A glutamate on one strand of the phenylacetic acid degradation protein PaaD sits among hydrogen-bond donors from the CDR2 loop of a designed nanobody, which reach both its side chain and its backbone. The structures described here are computational predictions, and each outcome is computed from the modelled interface rather than measured.

The PaaD target: MTEATTQVPDDVRPNRAMMERDRASASMGLIVERDDPGHAVVSMRVRDDMTNGFHITHGGFVFALADTAFAIACNEDDRVTVAAGADISFLKSTVSGQTLTATAVRRSRVGRSGIYDVTVVDEQGDAVAEFRGRSRTTSQTF

The starting nanobody: QVQLQESGGGLVQPGGSLRLSCAASGTDDVVVLLGWYRQAPGKERELVASITRSGNTNYAESVEGRFTISRDNVKNTLYLQMNSLKPEDTAMYYCRDVVEQSWGQGTQVTVSS

Here is the predicted structure of the unmutated complex.
């Protein structure tokens, strides 16, 4: 299950209420830069309190950023779509002060199942992580 | 297929100022992450400054306090105000759509007396 972000553009989308109540995304300072069906972009400034004992961004925060972008992208209509699984590969370490940007795009959607790819880049344009989310659309509505 | 066109480069004396512009076209969408990069002769291309659609910025240490990145989301245009220019700022300056990995053609900035 992914957690929605804090503030979104004024665009009206079915998943907006979920994102407005996501306290985890708010505490992380996630910013939704784009929120289209099957295409979402979320950014995050890495803070000092997001680093591990090696002063490198904790992988859990990189995962949460990618997962949030995935959650936004896969909630394309008024039915609730949840994570059924995810994989991440960490490609580059980052440090406090950097800005990470996660771009989620729909790869496929068949029936109630979807696959979405998320690429996380830093402000240099270097790939930080690659993430694949598997989604399941439920019968529940927002 | 975002197309990027830089302008505003030129020859300037040390301590002078220039303002670079980069117009993004070929899309109706606001470009999410834009950056200015530079490449001096014999050196690798390096990030100068970046800015997200929401206005969050990053600067290279060498330019912080002297350069200001900004953007106009209505015009999809990126700017770089360069003050207190130094000879080591001499480079070809490139605009980049970082997410889509598109580059402009570049505009030359030369700082010399």
């Amino acid at each position: 299950m992914t957690e929605a972000t804090t503030q979104v553009p004024d665009d009206v989308r079915p998943n907006r209420a979920m994102m407005e109540r996501d306290r985890a995304s708010a505490s992380m300072g996630l910013i939704v830069e784009r929120d289209d069906p099957g295409h979402a972009v979320v950014s995050m400034r890495v803070r000092d309190d997001m680093t591990n004992g090696f002063h490198i961004t904790h992988g859990g925060f990189v995962f949460a950023l990618a997962d949030t972008a995935f959650a936004i992208a896969c909630n394309e209509d008024d039915r609730v779509t949840v994570a059924a699984g995810a994989d991440i590969s960490f490609l580059k370490s980052t440090v406090s002060g950097q800005t990470l940007t996660a771009t989620a795009v729909r790869r496929s959607r068949v029936g109630r199942s979807g696959i979405y790819d998320v690429t996380v880049v830093d402000e240099q344009g270097d790939a930080v992580a690659e993430f694949r989310g598997r989604s399941r659309t439920t019968s529940q509505t927002f | 297929q975002v197309q990027l066109q830089e302008s505003g480069g030129g020859l300037v004396q040390p301590g002078g100022s220039l303002r670079l512009s980069c117009a993004a076209s070929g899309t109706d969408d606001v470009v999410v992450l834009l950056g200015w990069y530079r490449q001096a002769p014999g050196k690798e291309r390096e990030l100068v400054a970046s800015i997200t659609r929401s206005g969050n910025t990053n600067y290279a240490e060498s330019v912080e306090g002297r350069f200001t990145i900004s953007r106009d989301n209505v015009k999809n245009t990126l700017y770089l105000q360069m003050n207190s220019l130094k000879p080591e700022d001499t480079a070809m300056y490139y605009c980049r759509d970082v997410v889509e990995q598109s580059w402009g053609q570049g505009t030359q900035v030369t700082v010399s007396s």

That glutamate is target E33, and its partners are binder T52, R53 and S54. Around it, the nanobody lies across neighbouring strands and reaches a loop bearing target E123 and Q124. Every swap is made in the binder, and each round is compared with the working design, the best so far, which at first is the starting nanobody.

## Round 1: positions 32, 33 and 53

The swaps are V32->I/L33->F/R53->S. In CDR1, binder V32 rests against target E33 and V41, and L33 grazes target T101, V121 and D122. Binder R53 hydrogen-bonds to the backbone of target E33.

The modelled interface deteriorates sharply, leaving no reliable binding geometry. Extra bulk in CDR1 or the loss of arginine could be responsible, but their effects cannot be separated.

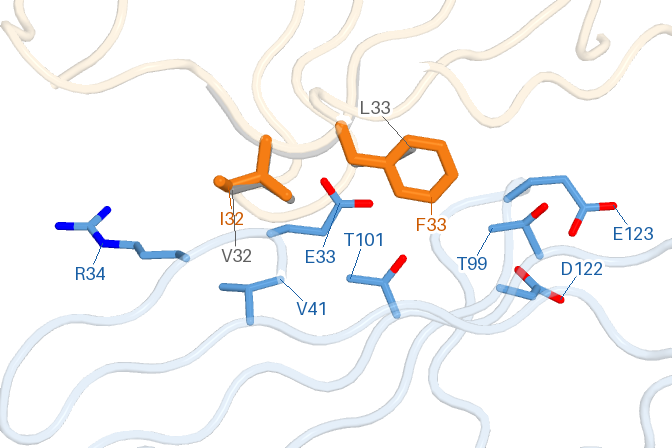
V32->I/L33->F near target E33, V41 and T101, with old side chains in gray, new ones in orange and target residues in blue. In every panel, a dashed line is a polar contact in that particular model; the text follows the consensus of the predictions, so the two can differ.

## Round 2: positions 32, 33 and 52

V32->I/L33->I/T52->K alters the same CDR1 pair along with binder T52, a hydrogen-bond partner of target E33.

The set is predicted to destabilize the complex greatly, and the nanobody's placement becomes uncertain. Lysine complements glutamate in charge but may be too long to stand in for threonine. The CDR1 swaps may also contribute.

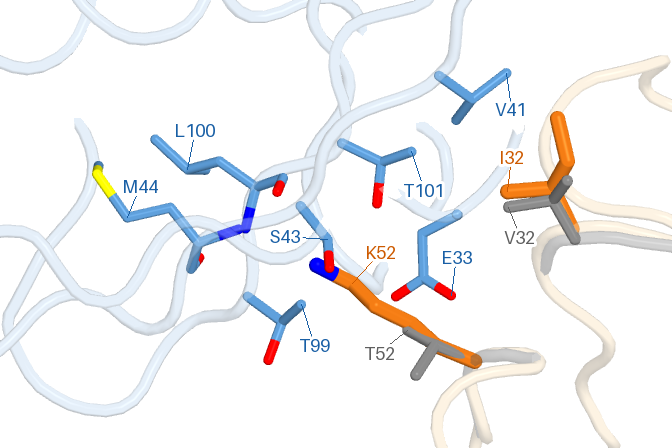
V32->I/T52->K, overlaid on the working design's pose, near target E33, V41 and S43.

## Round 3: position 53

R53->L replaces only the arginine that bonds to the backbone of target E33.

A large destabilization is predicted, with no dependable pose to inspect. Leucine's side chain cannot donate a hydrogen bond, and the loss of positive charge beside a glutamate may add to the cost.

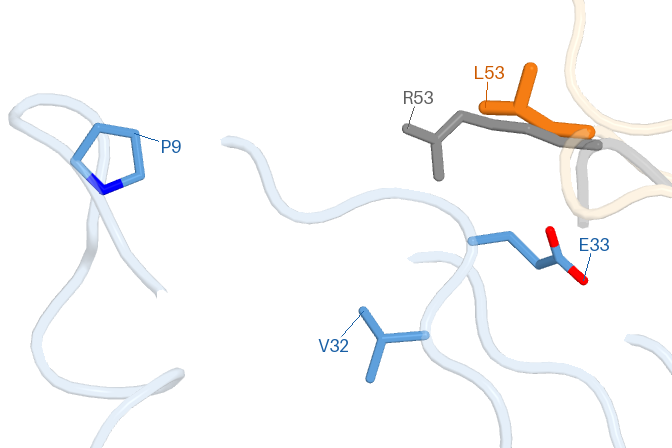
R53->L beside target P9, V32 and E33.

## Round 4: positions 52 and 96

In T52->S/R96->Q, the outgoing threonine bonds to target E33, and the outgoing CDR3 arginine to the backbone of target Q124.

The modelled interface deteriorates severely, and no new contacts can be trusted. Both replacements can still form hydrogen bonds, so the missing methyl at 52, or the lost reach and charge at 96, may matter.

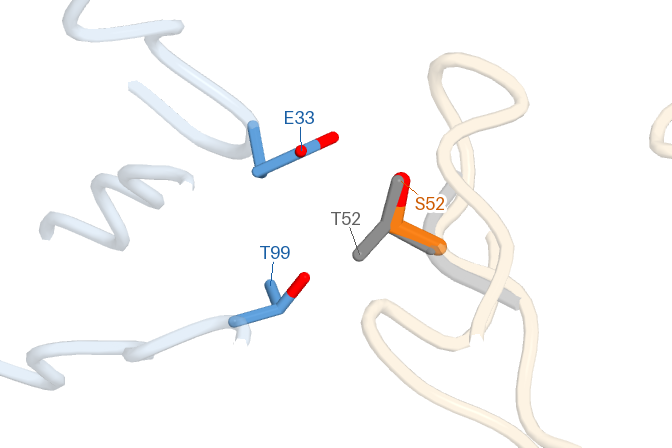
T52->S, superimposed on the working design's pose, with target E33 and T99.

## Round 5: position 52

T52->A removes the hydroxyl that bonds to target E33, together with a methyl group.

This swap alone is predicted to destabilize the complex strongly, leaving the pose unresolved. Alanine is unlikely to crowd anything, which points to the missing hydrogen bond as the likely cause.

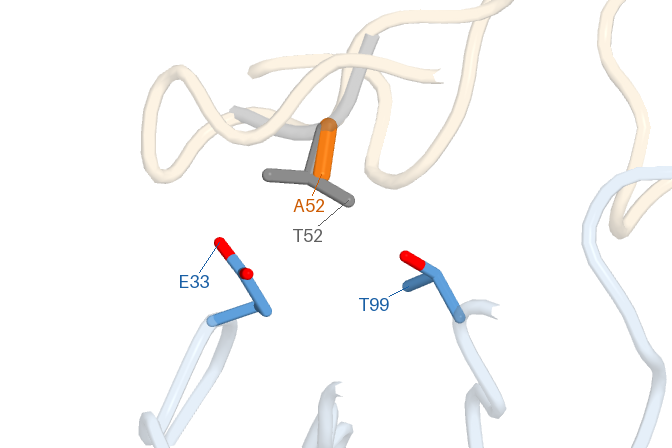
T52->A, laid over the working design's pose, near target E33 and T99.

## Round 6: positions 29, 30 and 56

Next comes D29->R/V30->P/N56->I. Binder D29 lies against target R34 in a salt bridge, and the backbone of V30 bonds to that same arginine. Binder N56 hydrogen-bonds to target R45 and T99.

The modelled interface improves, and this becomes the working design. R29 pairs with target D36, P30 makes no lasting contact, and binder V32 now meets target R34. I56 settles against target I31 and T99. A replacement ion pair and added nonpolar contact plausibly outweigh the lost bonds, though no swap can be credited alone.

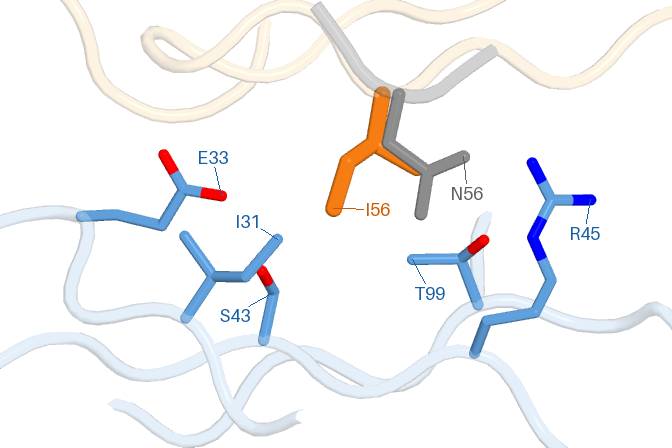
N56->I among target I31, R45 and T99.

## Round 7: positions 29, 50 and 56

R29->H/S50->N/I56->L changes the arginine paired with target D36, a serine that brushes target E123, and the isoleucine against target I31 and T99.

Together they are predicted to destabilize the complex greatly, and no credible pose emerges. Histidine, shorter and mostly neutral, may fail to keep the salt bridge, while asparagine may crowd position 50. The leucine's share is unknown.

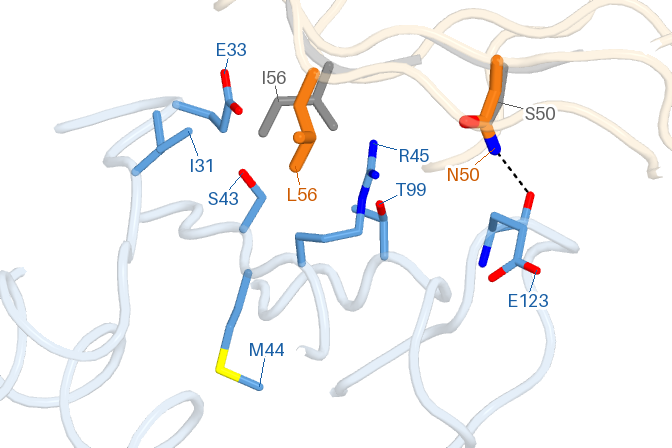
S50->N/I56->L with target I31, T99 and E123.

## Round 8: positions 52 and 53

T52->S/R53->M replaces residues that both lean on target E33 in the working design. T52 also hydrogen-bonds to it, and R53 bonds to the backbone of target V32 and E33.

The modelled interface deteriorates. S52 keeps its bond and the backbone of binder P30 gains one to target R34, but M53 only skims target E33 and R34. Losing arginine's backbone bonds seems the likelier cause, although serine also gives up some packing.

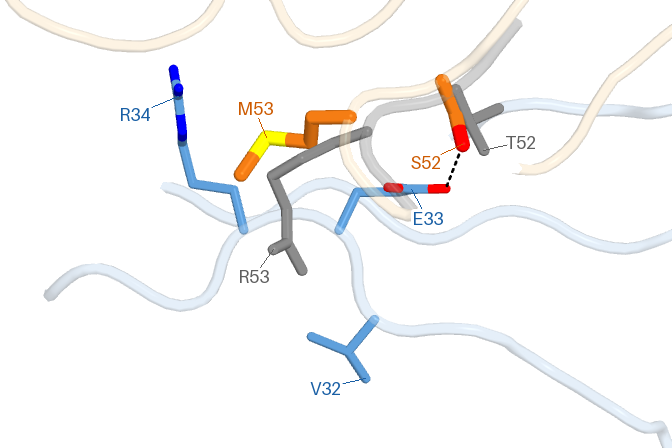
T52->S/R53->M alongside target V32, E33 and R34.

## Round 9: position 54

S54->R exchanges a serine that bonds to target E33 through both its backbone and its hydroxyl.

The complex is predicted to be much less stable, and the nanobody has no well-defined position. Opposite charge is apparently a poor substitute for a short hydrogen-bond donor right beside the carboxylate.

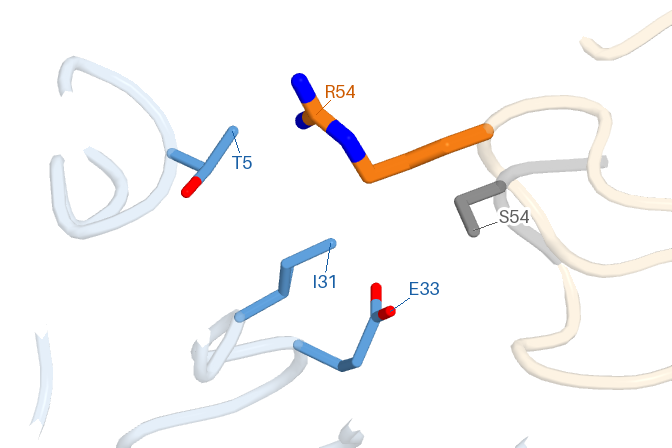
S54->R near target T5, I31 and E33.

## Round 10: position 99

In CDR3, V99->S replaces a valine that rests on target T103.

The modelled interface deteriorates greatly, with no trustworthy arrangement remaining. Serine is smaller and polar, so it probably forfeits the nonpolar contact that a threonine's methyl group can offer.

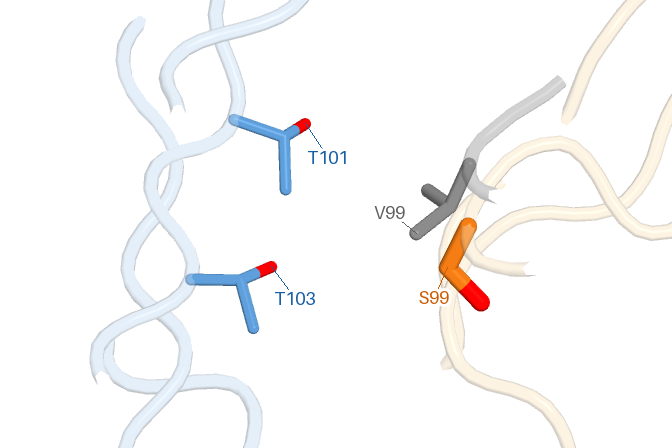
V99->S opposite target T101 and T103.

## Round 11: position 58

N58->R alters an asparagine that hydrogen-bonds to target T99 and the backbone of target G97 while lying against target E123.

The swap is predicted to destabilize the complex severely, and its contacts cannot be assigned. Asparagine's compact amide both donates and accepts hydrogen bonds, a pattern that the long arginine side chain probably cannot reproduce.

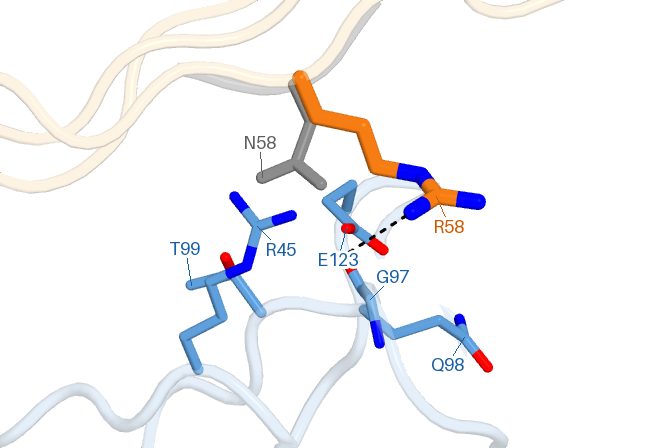
N58->R among target R45, G97, T99 and E123.

## Round 12: positions 29, 54 and 58

R29->P/S54->D/N58->R replaces, in order, the partners of target D36, of target E33, and of target G97, T99 and E123.

Again the modelled interface deteriorates sharply and the pose is uncertain. N58->R was already costly alone. Proline also removes a positive charge, and aspartate would be expected to repel target E33, but neither effect is isolated.

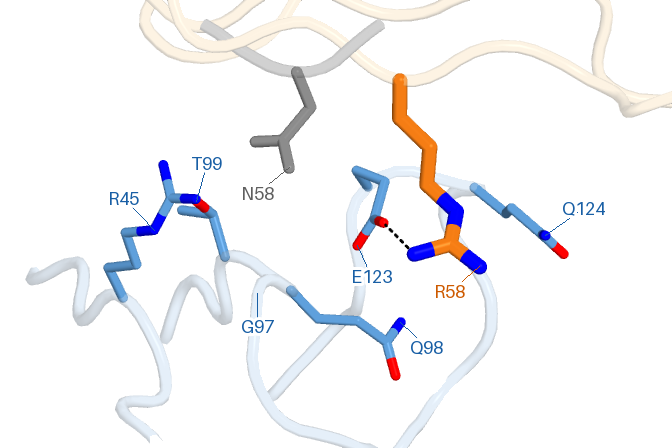
N58->R with target G97, T99, E123 and Q124.

## Round 13: positions 33, 50 and 58

L33->D/S50->P/N58->Y changes binder residues in glancing contact with target T101 and E123, along with the asparagine bonded to target G97 and T99.

A large loss of stability is predicted, without a reliable model of the contacts. Possible causes include a partly buried charge at 33, a backbone strained by proline, and an aromatic ring too large for the amide's place.

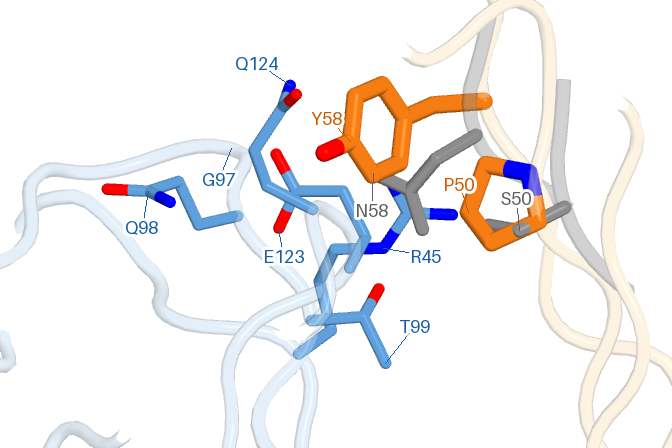
S50->P/N58->Y, overlaid on the working design's pose, near target G97, T99 and E123.

## Round 14: position 99

V99->L returns to the CDR3 valine that rests on target T103.

The swap is predicted to stabilize the complex greatly and joins the working design. L99 lies against target T101 instead, while binder V32 loses its contact with target R34. Leucine's longer reach probably fits this threonine surface better. Taken with the serine result, this suggests that the position rewards nonpolar bulk.

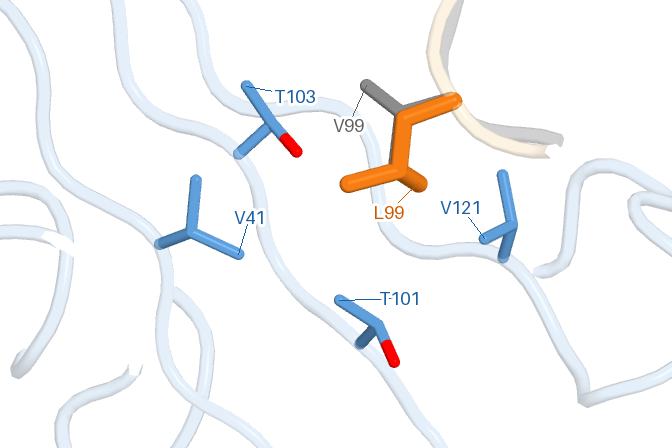
V99->L facing target V41, T101, T103 and V121.

## Round 15: positions 56 and 57

I56->L/T57->I changes adjacent CDR2 residues. I56 sits against target I31 and T99, and T57 uses its backbone to bond to target R45.

The modelled interface improves, and both swaps are carried forward. L56 and I57 keep those contacts, and binder N58 gains a hydrogen bond to target R45. Binder V32 leaves target V41, and R29 loses a salt bridge to target D11 seen in the preceding model. The pair may seat CDR2 more favorably against target R45. Leucine is evidently acceptable at 56 here, so it may not have driven the result in round 7.

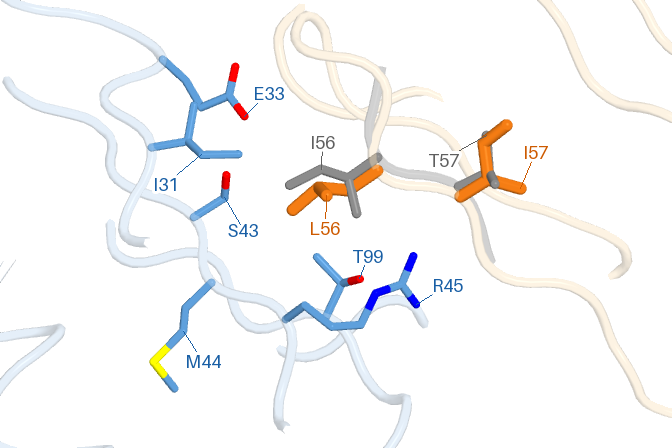
I56->L/T57->I beside target I31, R45 and T99.

## Round 16: positions 29, 54 and 56

The swaps are R29->S/S54->R/L56->I. Binder R29 pairs with target D36, though close to the like charge of target R34. S54 bonds to target E33, and L56 covers target I31 and T99.

The combination is predicted to destabilize the complex strongly. S29 has no stable partner, I56 keeps the packing, and binder N58 loses target R45. R54 lies along target I31 and E33, retains the backbone bond to the glutamate and adds a bond to the backbone of target V32. Binder V32, T52 and R53 also gain contacts. These additions apparently cannot repay the losses, which include the serine hydroxyl and the salt bridge.

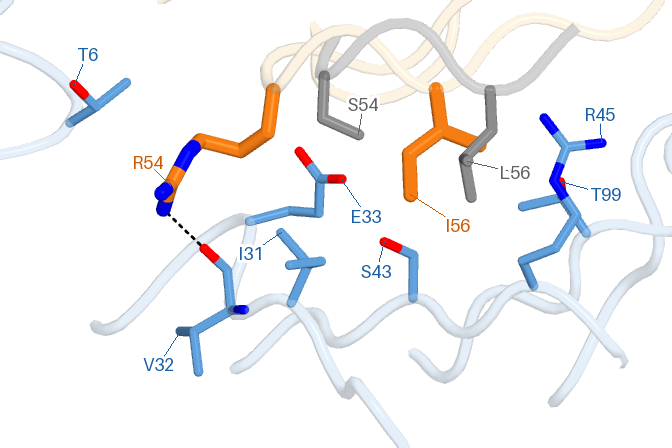
S54->R/L56->I near target I31, V32, E33 and T99.

## Round 17: positions 29, 52 and 56

R29->K/T52->P/L56->A involves the salt bridge to target D36, the threonine's bond to target E33, and the packing against target I31 and T99.

The modelled interface deteriorates greatly. K29 preserves the salt bridge, but P52 has no persistent contact and A56 scarcely reaches target R45 and T99. The backbone of binder S54 releases target E33, and I57 and N58 both release target R45. Losses at unchanged neighbours suggest that proline, alanine or both unsettle CDR2 as a whole.

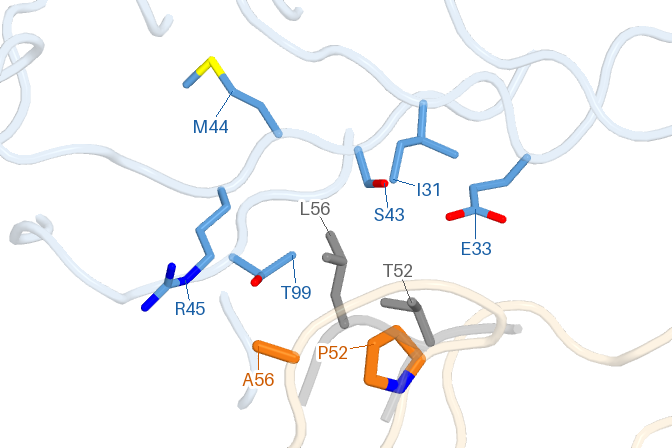
T52->P/L56->A with target I31, E33, R45 and T99.

## Round 18: position 50

S50->T adds a methyl group to the serine that brushes target E123.

The swap is predicted to destabilize the complex. T50 now presses against target E123, but in the binder framework L47 loses its contact with that residue and Y37 loses its bond to the backbone of target Q124. The methyl seems to gain its contact by displacing more useful ones.

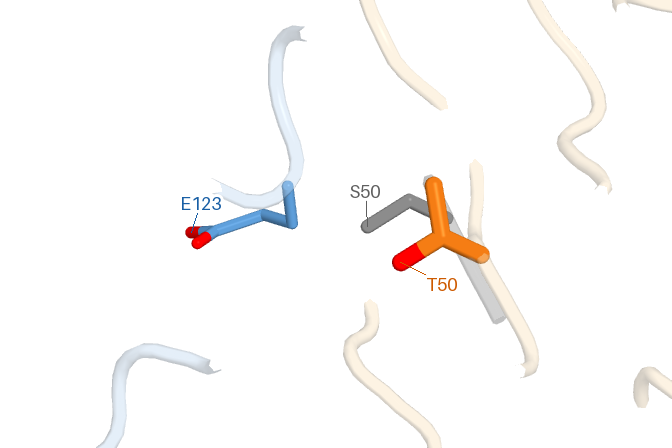
S50->T next to target E123.

## The design and its site

The best design overall comes from round 15 and carries D29->R/V30->P/N56->L/T57->I/V99->L. It is predicted to form a far more stable complex than the starting nanobody, and its interface is modelled with confidence.

Its sequence: QVQLQESGGGLVQPGGSLRLSCAASGTDRPVVLLGWYRQAPGKERELVASITRSGLINYAESVEGRFTISRDNVKNTLYLQMNSLKPEDTAMYYCRDVLEQSWGQGTQVTVSS

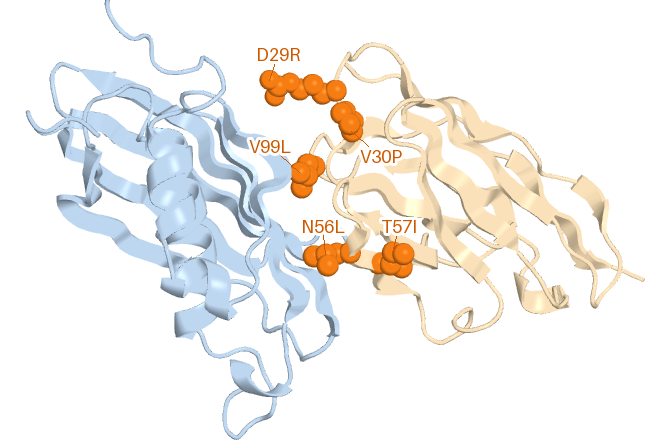
The whole final complex, with the target in pale blue, the binder in pale orange and side chains that differ from the start as orange spheres.

The predictions favor a binder that surrounds target E33 with closely fitted donors: small hydroxyl side chains at binder 52 and 54, and an arginine at 53, which in the final model both bonds to the glutamate's backbone and pairs with its charge. They also favor a compact amide at binder 58, linking target R45, G97 and T99.

Beside this polar centre, the models prefer aliphatic side chains. Leucine at binder 99, against target T101, is the clearest individual gain. Leucine or isoleucine at 56 covers target I31 and T99, isoleucine at 57 keeps a backbone bond to target R45, and arginine at 29 reaches target D36, although these are supported only in combination. A small serine at 50 appears to leave room for binder Y37 and L47, which join R96 in holding the target loop at E123 and Q124.

The predictions argue against replacing the short polar residues of CDR2 with long charged ones, even beside an opposite charge. They also disfavor removing the hydroxyl at 52 or the arginine at 53, placing a small polar residue at 99, and adding bulk at 50.